The starting design is a helical minibinder of 63 residues, set against a lipid/polyisoprenoid-binding YceI-like domain-containing protein from Flavihumibacter. All structures and binding outcomes here are computational predictions, not experimental measurements.

Target sequence: MSNLLFILFHLFFTPESKPVAERWIIDKNSVFTIEGKSNVAPFKCQTVQYLNRDTITIFRDNNPNTAFTFGGGLKVMIRWFDCEQQVMTKEMWRTLREKEKPEMKINLIQVGRFKKSGEKVLGVVEVELAGVTKRFEILFEVGNPSPNNLSFSGIRKLSFSDFRLKPPNKLAGLIKVEEDIMVKFKISLRAAG

Starting binder sequence: GKEEMLRAHTAWVMETLKAYGKDLPKEEAEKATRQAMADSDEGNPEETRFLAEQYIFYVLKNS

Backbone model:
Amino acid sequence: MSNLLFILFHLFFTPESKPVAERWIIDKNSVFTIEGKSNVAPFKCQTVQYLNRDTITIFRDNNPNTAFTFGGGLKVMIRWFDCEQQVMTKEMWRTLREKEKPEMKINLIQVGRFKKSGEKVLGVVEVELAGVTKRFEILFEVGNPSPNNLSFSGIRKLSFSDFRLKPPNKLAGLIKVEEDIMVKFKISLRAAG
Amino acid sequence: GKEEMLRAHTAWVMETLKAYGKDLPKEEAEKATRQAMADSDEGNPEETRFLAEQYIFYVLKNS
């Protein structure tokens, strides 16, 4: 009888580890860059400013072996991209199907643990672009972790076909944009009060 | 109009390439310019000029 009661008491009073939720605001200085090339020239498209007031939540627990998990996400408008020339910019928007699917949605799923600036950690993101959703592993570099500021930056090669898109082809095939592009980003975060 | 824009861009392509030592036949320059106009939204002059520049780079790179 006492052993059974002790077991039941232990089950009811064993504390469960609960994640600590931290709310963070996506800073307007967050930047997303697409670099690619055609057979005649390279191109670079970059967001001019992050205009949404998106928040994310970082869930931290006391287990040092678990990745951080995330709630919320980023909404990057395709029209925020500027390719330094108006014609290139409009072609990029068209290629990404901006009229039909005007936003790229980025959900941070998990990121490896970090303590200090300059650490590289493996992360998992889910990207929805042009109506197609895919998951990617990305190596993040952590920037300036503090109580009030945090950033994640990284580089990932992607292809147009990852999102069922086709690279632009002009002048009856004489000008071809290459399938592979390099995506670079810096997601800057500020503590939500 | 469109015919004047075709003539102007064709001439510009030929003059630019000639300055870099490439004598492009008028027929080829005109064909490329017509395709640039066709690839442009409603023959937009800025888009046509941009595509004509890309054609010039293509010719010079493959010479």
């Amino acid at each position: 009888m006492s052993n059974l009661l002790f077991i039941l008491f232990h089950l009811f009073f064993t504390p469960e580890s609960k994640p600590v939720a931290e709310r963070w605001i996506i800073d307007k200085n967050s930047v997303f860059t697409i670099e690619g090339k055609s057979n005649v020239a390279p191109f670079k498209c970059q967001t001019v400013q992050y205009l949404n007031r998106d928040t994310i939540t970082i869930f931290r627990d006391n287990n040092p072996n678990t990745a951080f998990t995330f709630g919320g996400g980023l909404k990057v408008m395709i029209r925020w991209f500027d390719c330094e020339q108006q014609v290139m910019t409009k072609e990029m928007w068209r290629t990404l199907r901006e009229k039909e699917k005007p936003e790229m949605k980025i959900n941070l799923i998990q990121v490896g643990r970090f303590k200090k600036s300059g650490e590289k950690v493996l992360g998992v993101v889910e990207v929805e672009l042009a109506g197609v959703t895919k998951r990617f592993e990305i190596l993040f570099e952590v920037g300036n972790p503090s109580p009030n500021n945090l950033s994640f930056s990284g580089i990932r090669k992607l292809s147009f076909s990852d999102f069922r898109l086709k690279p632009p082809n002009k002048l009856a095939g004489l000008i071809k944009v290459e399938e592979d592009i390099m995506v670079k980003f810096k997601i800057s975060l500020r503590a939500a009060g | 109009g469109k015919e004047e824009m075709l003539r102007a861009h064709t001439a510009w392509v030929m003059e630019t390439l000639k300055a870099y030592g490439k004598d492009l036949p008028k027929e080829e320059a005109e064909k490329a310019t017509r395709q640039a106009m066709a690839d442009s939204d409603e023959g937009n002059p800025e888009e046509t000029r941009f595509l004509a520049e890309q054609y010039i780079f293509y010719v010079l790179k493959n010479s």

The binder meets the target with its second and third helices. From helix 2, Q35 rests against target L171, while D39 lies against target K170 and hydrogen-bonds to the backbone of L171. Along helix 3, E47 and F50 meet the target's V87, with F50 also reaching Q85 and M88. Binder L51, Q54 and Y55 line the target loop that runs from K170 to I175. Further along, binder Y58 sits against target V40 and L174, and binder K61 hydrogen-bonds to the backbone of target N39.

Each round makes substitutions in the baseline, the best design so far, and is judged against it.

What does G1N/A32I do to the starting design? It makes the binder more likely to bind, by the model, and the variant becomes the baseline. Position 1, in a loop, has no lasting contact with the target as either glycine or asparagine. In helix 2, A32 only grazes target L171, while the larger I32 brushes both L171 and L174. Extra hydrocarbon beside these leucines is a plausible benefit, but the contacts are light and the gain belongs to the pair of substitutions.

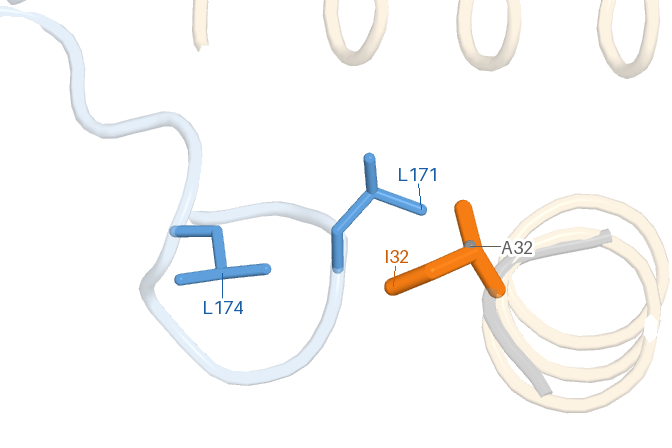
A32I beside target L171 and L174, with the old side chain in gray, the new one in orange and the target's residues in blue. Dashes in these pictures mark polar contacts in a single prediction; the description keeps to bonds found in a majority of the models.

How does D39N/F57V fare? The model finds it far less likely to bind, and it is set aside. The variant cannot be placed reliably, so there are no new contacts to read. In the baseline, binder D39 has its backbone hydrogen bond to target L171 and lies beside the positive K170. Asparagine keeps the size but gives up the negative charge, which may matter there. F57V also shrinks a helix 3 residue that lightly touches target V40, so the cause could lie with either.

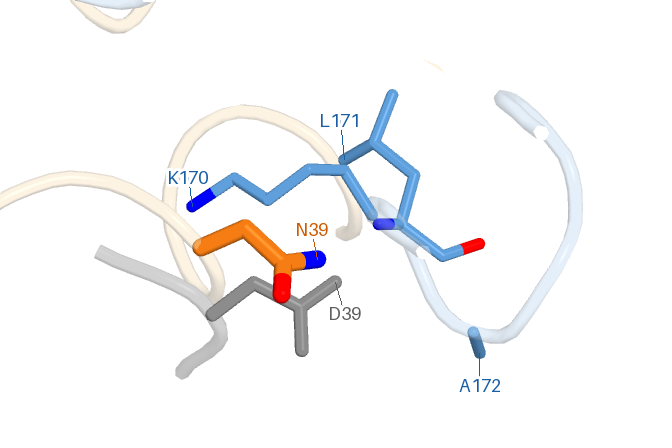
D39N with target K170, L171 and A172.

What comes of D39T/E47D? Binding is much less likely in the model, and the baseline stays. No dependable pose emerges. Threonine at binder position 39 is uncharged and branches close to the backbone, so it may not reproduce the aspartate's hydrogen bond. Binder E47 lies against target V87 and forms a salt bridge with R94, although it is also near the like-charged E91. Aspartate keeps the charge on a shorter arm that might not reach R94.

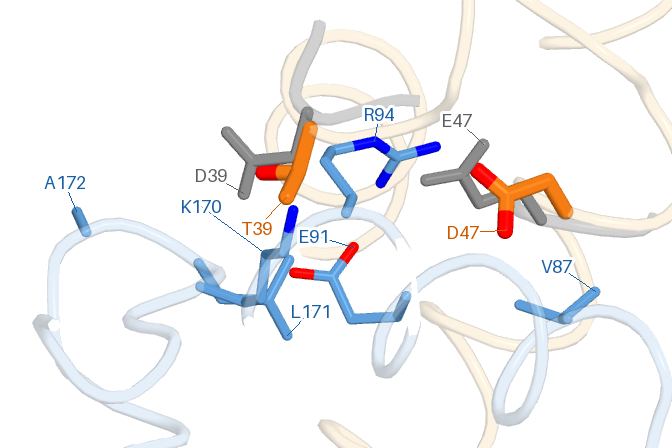
D39T/E47D laid onto the baseline pose, with target V87, E91, R94, K170 and L171.

And if the substitutions are E47P/F50A? This variant is far less likely to bind, by the model, and is dropped. Its position on the target is uncertain. Proline removes the charge that pairs binder E47 with target R94 and can disturb helix 3. Alanine removes the ring with which F50 covers target V87 and M88. Together they probably leave little to hold this helical part of the target.

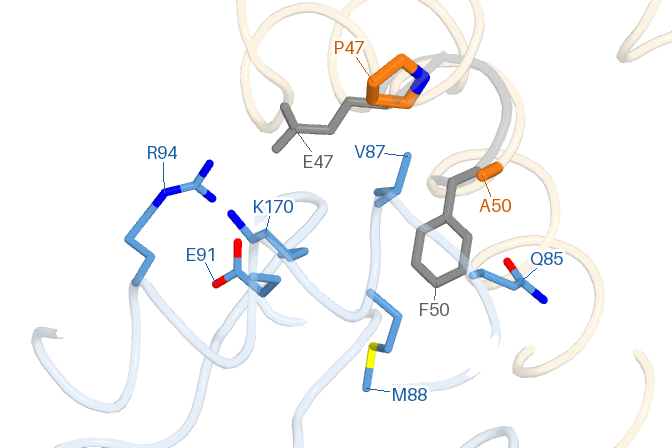
E47P/F50A laid onto the baseline pose, with target V87, M88, E91 and R94.

Where does Q35Y/Y58F leave the design? Much less likely to bind, according to the model, so neither substitution is kept. At binder position 35, tyrosine retains the glutamine's contact with target L171 and adds A172. At position 58, phenylalanine stays against target V40 but loses the tyrosine's contact with L174. A looser hold on L174 could contribute, as could a bulky ring at 35, but these modest shifts do not clearly explain so large a fall.

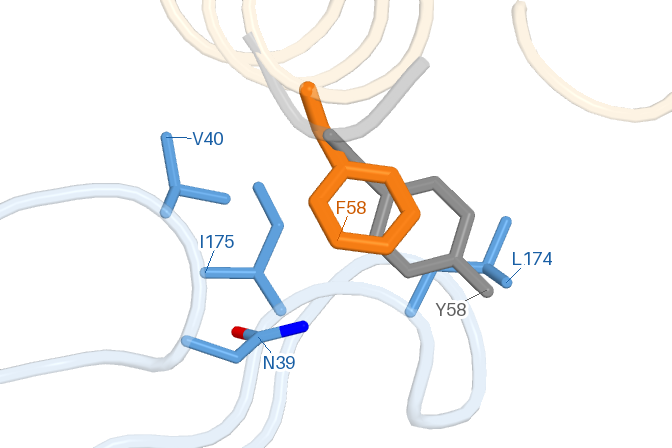
Y58F with target N39, V40, L174 and I175.

What is the effect of E46K/L51M? The modelled chance of binding falls sharply, and the baseline is unchanged. The model settles on no trustworthy arrangement. Binder E46 only skims target Q86 and V87, and lysine reverses its charge near the start of helix 3. Binder L51 lies against target K170, whose long side chain offers a hydrocarbon surface as well as a charge. Methionine is also nonpolar, but being unbranched and more flexible it may support that lysine less well.

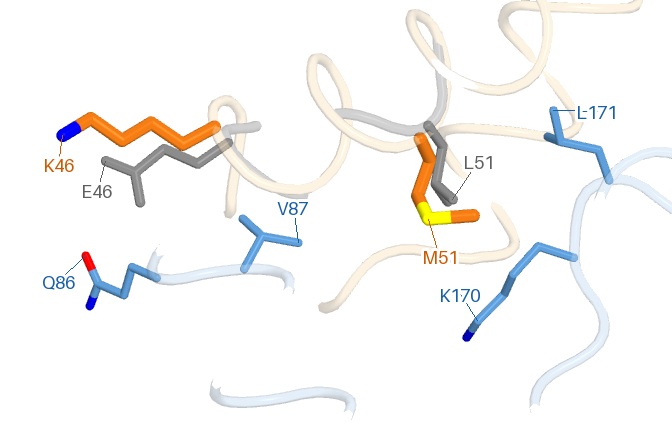
E46K/L51M laid onto the baseline pose, with target Q86, V87, K170 and L171.

What happens with D39K/L51M? By the model, it is far less likely to bind, and it goes no further. Again there is no reliable pose. Both binder positions meet target K170 in the baseline. Lysine at 39 would bring a positive charge beside another, and it cannot accept a hydrogen bond as aspartate does. That is a reasonable explanation, though L51M is present too and may share the responsibility.

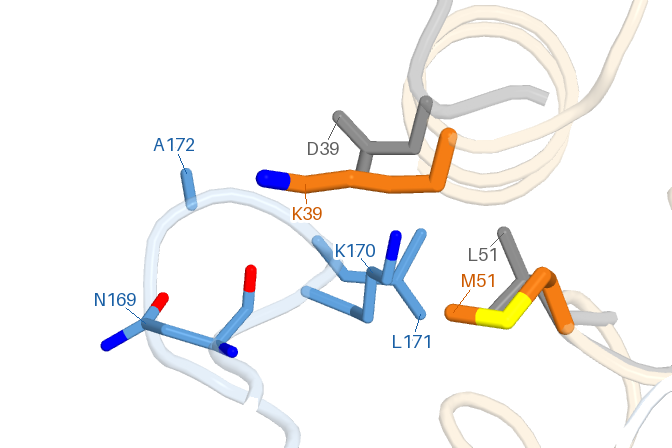
D39K/L51M laid onto the baseline pose, with target N169, K170, L171 and A172.

How does the binder respond to W12F/Y55F? It becomes more likely to bind, by the model, and both substitutions join the baseline. Position 12 in helix 1 makes no persistent target contact before or after. At binder position 55, phenylalanine meets target L171 and L174 just as tyrosine does, and shedding a polar hydroxyl may suit these oily neighbours. Elsewhere, binder E47 is no longer close to the like-charged target E91. Either change could help, as could an effect of F12 on the binder's own fold.

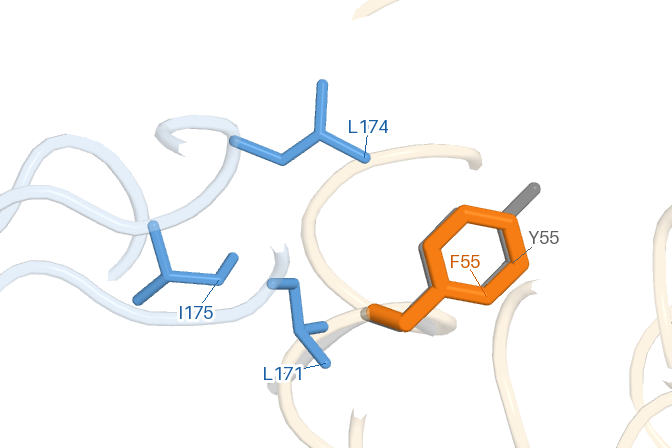
Y55F with target L171, L174 and I175.

What follows from F57K/K61M? The model rates this variant more likely to bind, and it takes over as the baseline. Binder position 57 just brushes target V40 as either phenylalanine or lysine. At the end of helix 3, the hydrogen bond from K61 to the backbone of target N39 gives way to contact between M61 and V40. Covering an exposed valine with a nonpolar side chain may be worth more than that hydrogen bond, although the two substitutions are not tested apart.

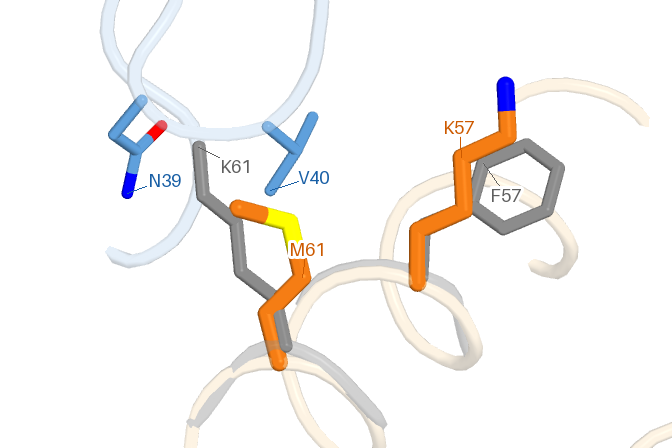
F57K/K61M with target N39 and V40.

What about E15K/Y58L? It is about as likely to bind as the baseline, by the model, and is not adopted. Binder position 15 in helix 1 stays clear of the interface with either charge. Leucine at 58 keeps the tyrosine's contacts with target V40 and L174, and binder K57 settles more firmly against V40. In this setting, position 58 seems able to do without a ring or a hydroxyl while still reaching both target residues.

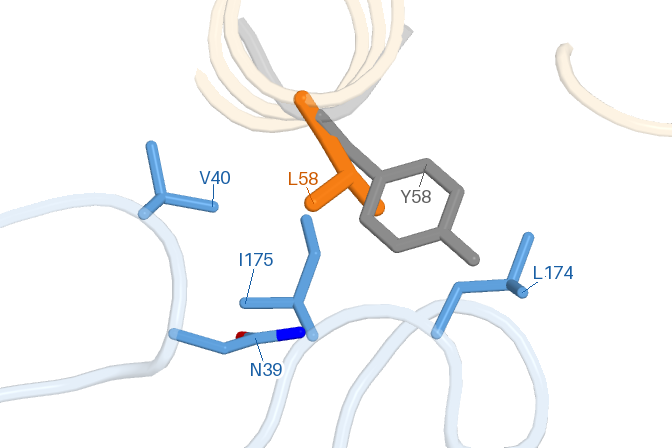
Y58L with target N39, V40, L174 and I175.

How does L51V/F55L turn out? Far less likely to bind, in the model's estimate, so the baseline holds. The variant has no well-defined placement. In the baseline, binder L51 meets target K170 and F55 now rests mainly on L174. Both replacements are nonpolar but smaller, and valine is also less suited to a helix. Hydrophobic character alone appears insufficient, with size or shape mattering at one or both positions.

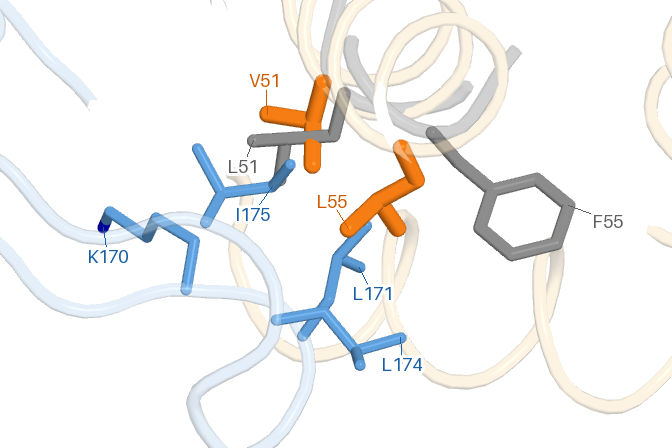
L51V/F55L laid onto the baseline pose, with target K170, L171, L174 and I175.

What does the model make of L51W/F55N? It judges the variant much less likely to bind, and the pair is discarded. Binder W51 keeps the contact with target K170 and extends to V87, while N55 meets L171 in place of L174. Binder D41 and E47 also gain salt bridges to target K90. These additions do not compensate, perhaps because a small polar residue leaves L174 poorly covered, or because the tryptophan crowds the interface.

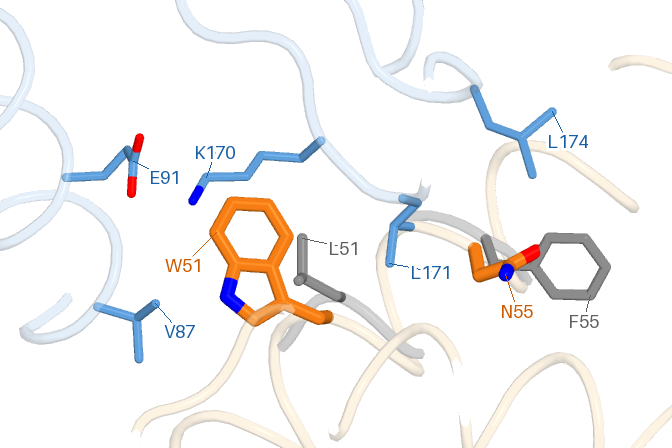
L51W/F55N with target V87, K170, L171 and L174.

What results from D39W/L51R? Binding becomes far less likely, by the model, and nothing is carried forward. No convincing pose is found. Tryptophan replaces the small acidic group that hydrogen-bonds to the backbone of target L171, and arginine puts a positive charge where binder L51 meets target K170. Crowding and repulsion are both plausible. Different as the replacements for D39 are, each gives up the negative charge beside K170.

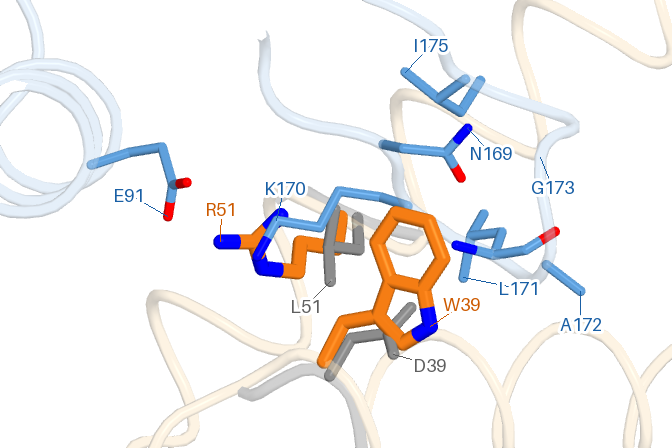
D39W/L51R laid onto the baseline pose, with target K170, L171, A172 and I175.

What happens when L51M/Y58F is tried? The design is much less likely to bind in the model, and the baseline remains. The baseline's contacts, binder L51 with target K170 and Y58 with V40 and L174, have no reliable new pose to be compared with. Both substitutions look conservative, yet each has appeared only in variants with large predicted losses. Neither is tested alone, and because the leucine variant at 58 is tolerated, a missing hydroxyl is not a sufficient explanation.

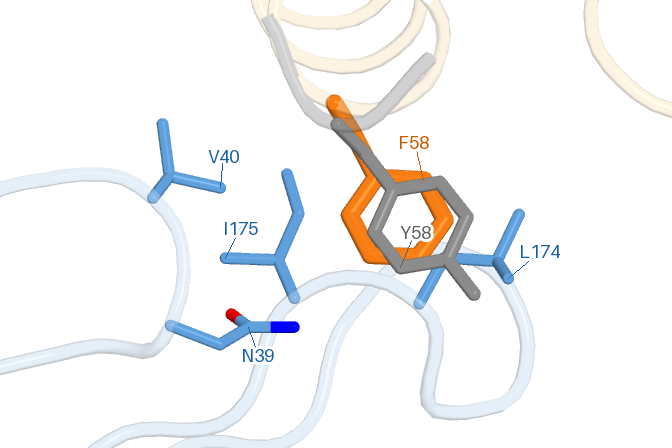
Y58F with target N39, V40, L174 and I175.

What does E15R/M61L bring? The modelled likelihood of binding is essentially unchanged, and the baseline is retained. Binder position 15 again has no sustained contact with the target. L61 lies against target V40 as M61 does, which suggests that this end of helix 3 accepts more than one shape of nonpolar side chain.

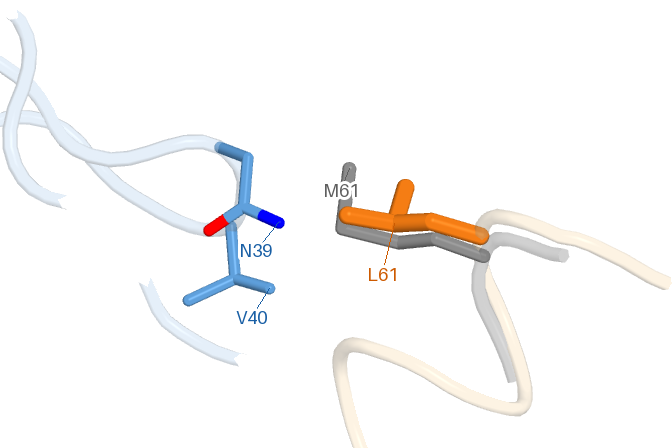
M61L with target N39 and V40.

How does F50I/Q54W compare? It is less likely to bind, by the model, and is not kept. Binder I50 holds on to target V87 but loses the phenylalanine's contact with M88. Binder Q54 meets target V40 and I175, whereas W54 keeps I175, leaves V40 and spreads over Q85, V87 and M88. Binder Q35 also gains contact with target A172, and D41 and E47 form salt bridges with K90. The tryptophan seems to take over ground vacated at position 50, but the rearranged interface may fit less well despite the added contacts.

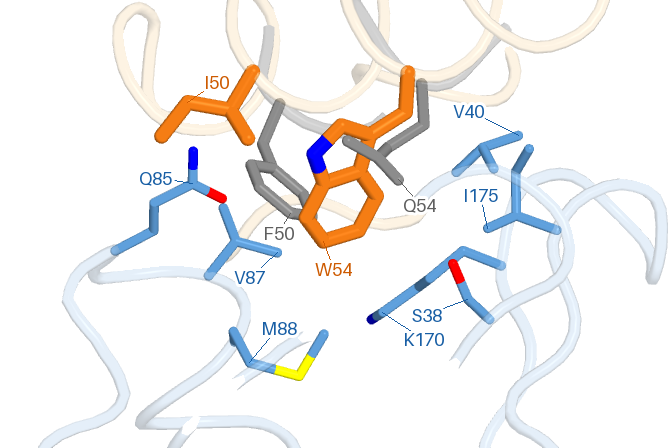
F50I/Q54W with target V40, Q85, V87, M88 and I175.

And what of N1G/Y58K? The model makes it less likely to bind, so it is set aside. Binder position 1 returns to glycine and still has no steady contact. K58 keeps target V40 and L174 and adds I175, while binder K57 presses closer to V40. The contacts alone do not account for the decline. Placing a charge among nonpolar target residues may carry a cost, though a contribution from N1G cannot be excluded.

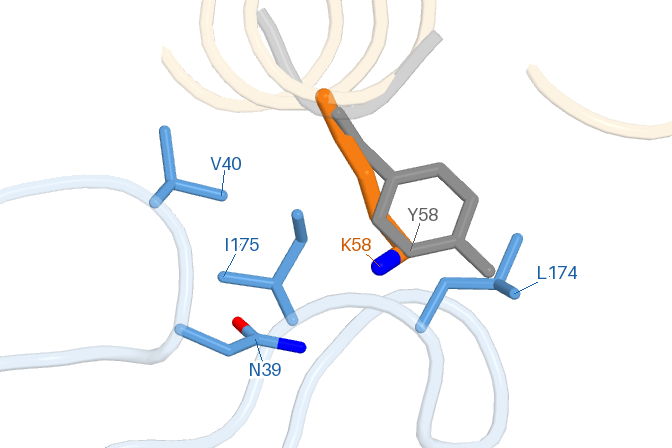
Y58K with target N39, V40, L174 and I175.

The best design overall is the baseline reached with F57K/K61M, which carries G1N/W12F/A32I/Y55F/F57K/K61M. By the model, it is far more likely to bind than the starting design, and its interface is predicted with confidence.

Final binder sequence: NKEEMLRAHTAFVMETLKAYGKDLPKEEAEKITRQAMADSDEGNPEETRFLAEQFIKYVLMNS

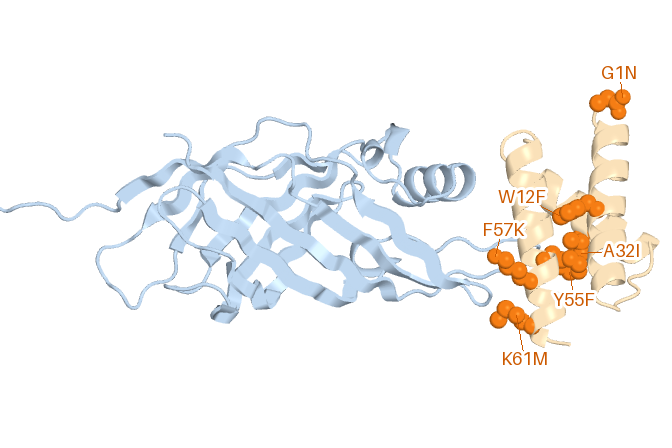
The whole final complex, with the target in pale blue, the binder in pale orange and the side chains that differ from the start as orange spheres.

For this target, the predictions favor nonpolar cover for V40, V87, M88, L171 and L174, together with a close fit around K170. Since every round pairs two substitutions, the preferences at single positions are inferences. Around K170, they favor aspartate at binder position 39, hydrogen-bonded to the L171 backbone, and leucine at 51. Every variant that replaces either is predicted to be far less likely to bind.

Along the rest of helix 3, the predictions favor E47 beside target V87, a phenylalanine at 50 spanning V87 and M88, and Q54 against V40 and I175. Position 55 does best with phenylalanine against L174. Position 58 accepts tyrosine or leucine reaching both V40 and L174, and position 61 accepts methionine or leucine against V40. On helix 2, Q35 and the nonpolar I32 sit by target L171, while position 15, away from the interface, tolerates either charge.

The predictions argue against positive charge beside target K170, smaller side chains at binder positions 50 and 55, proline at 47, and phenylalanine or lysine at 58. They also caution against bulk for its own sake, since the large aromatics at 35, 51 and 54 all add contacts in designs that are predicted to be less likely to bind.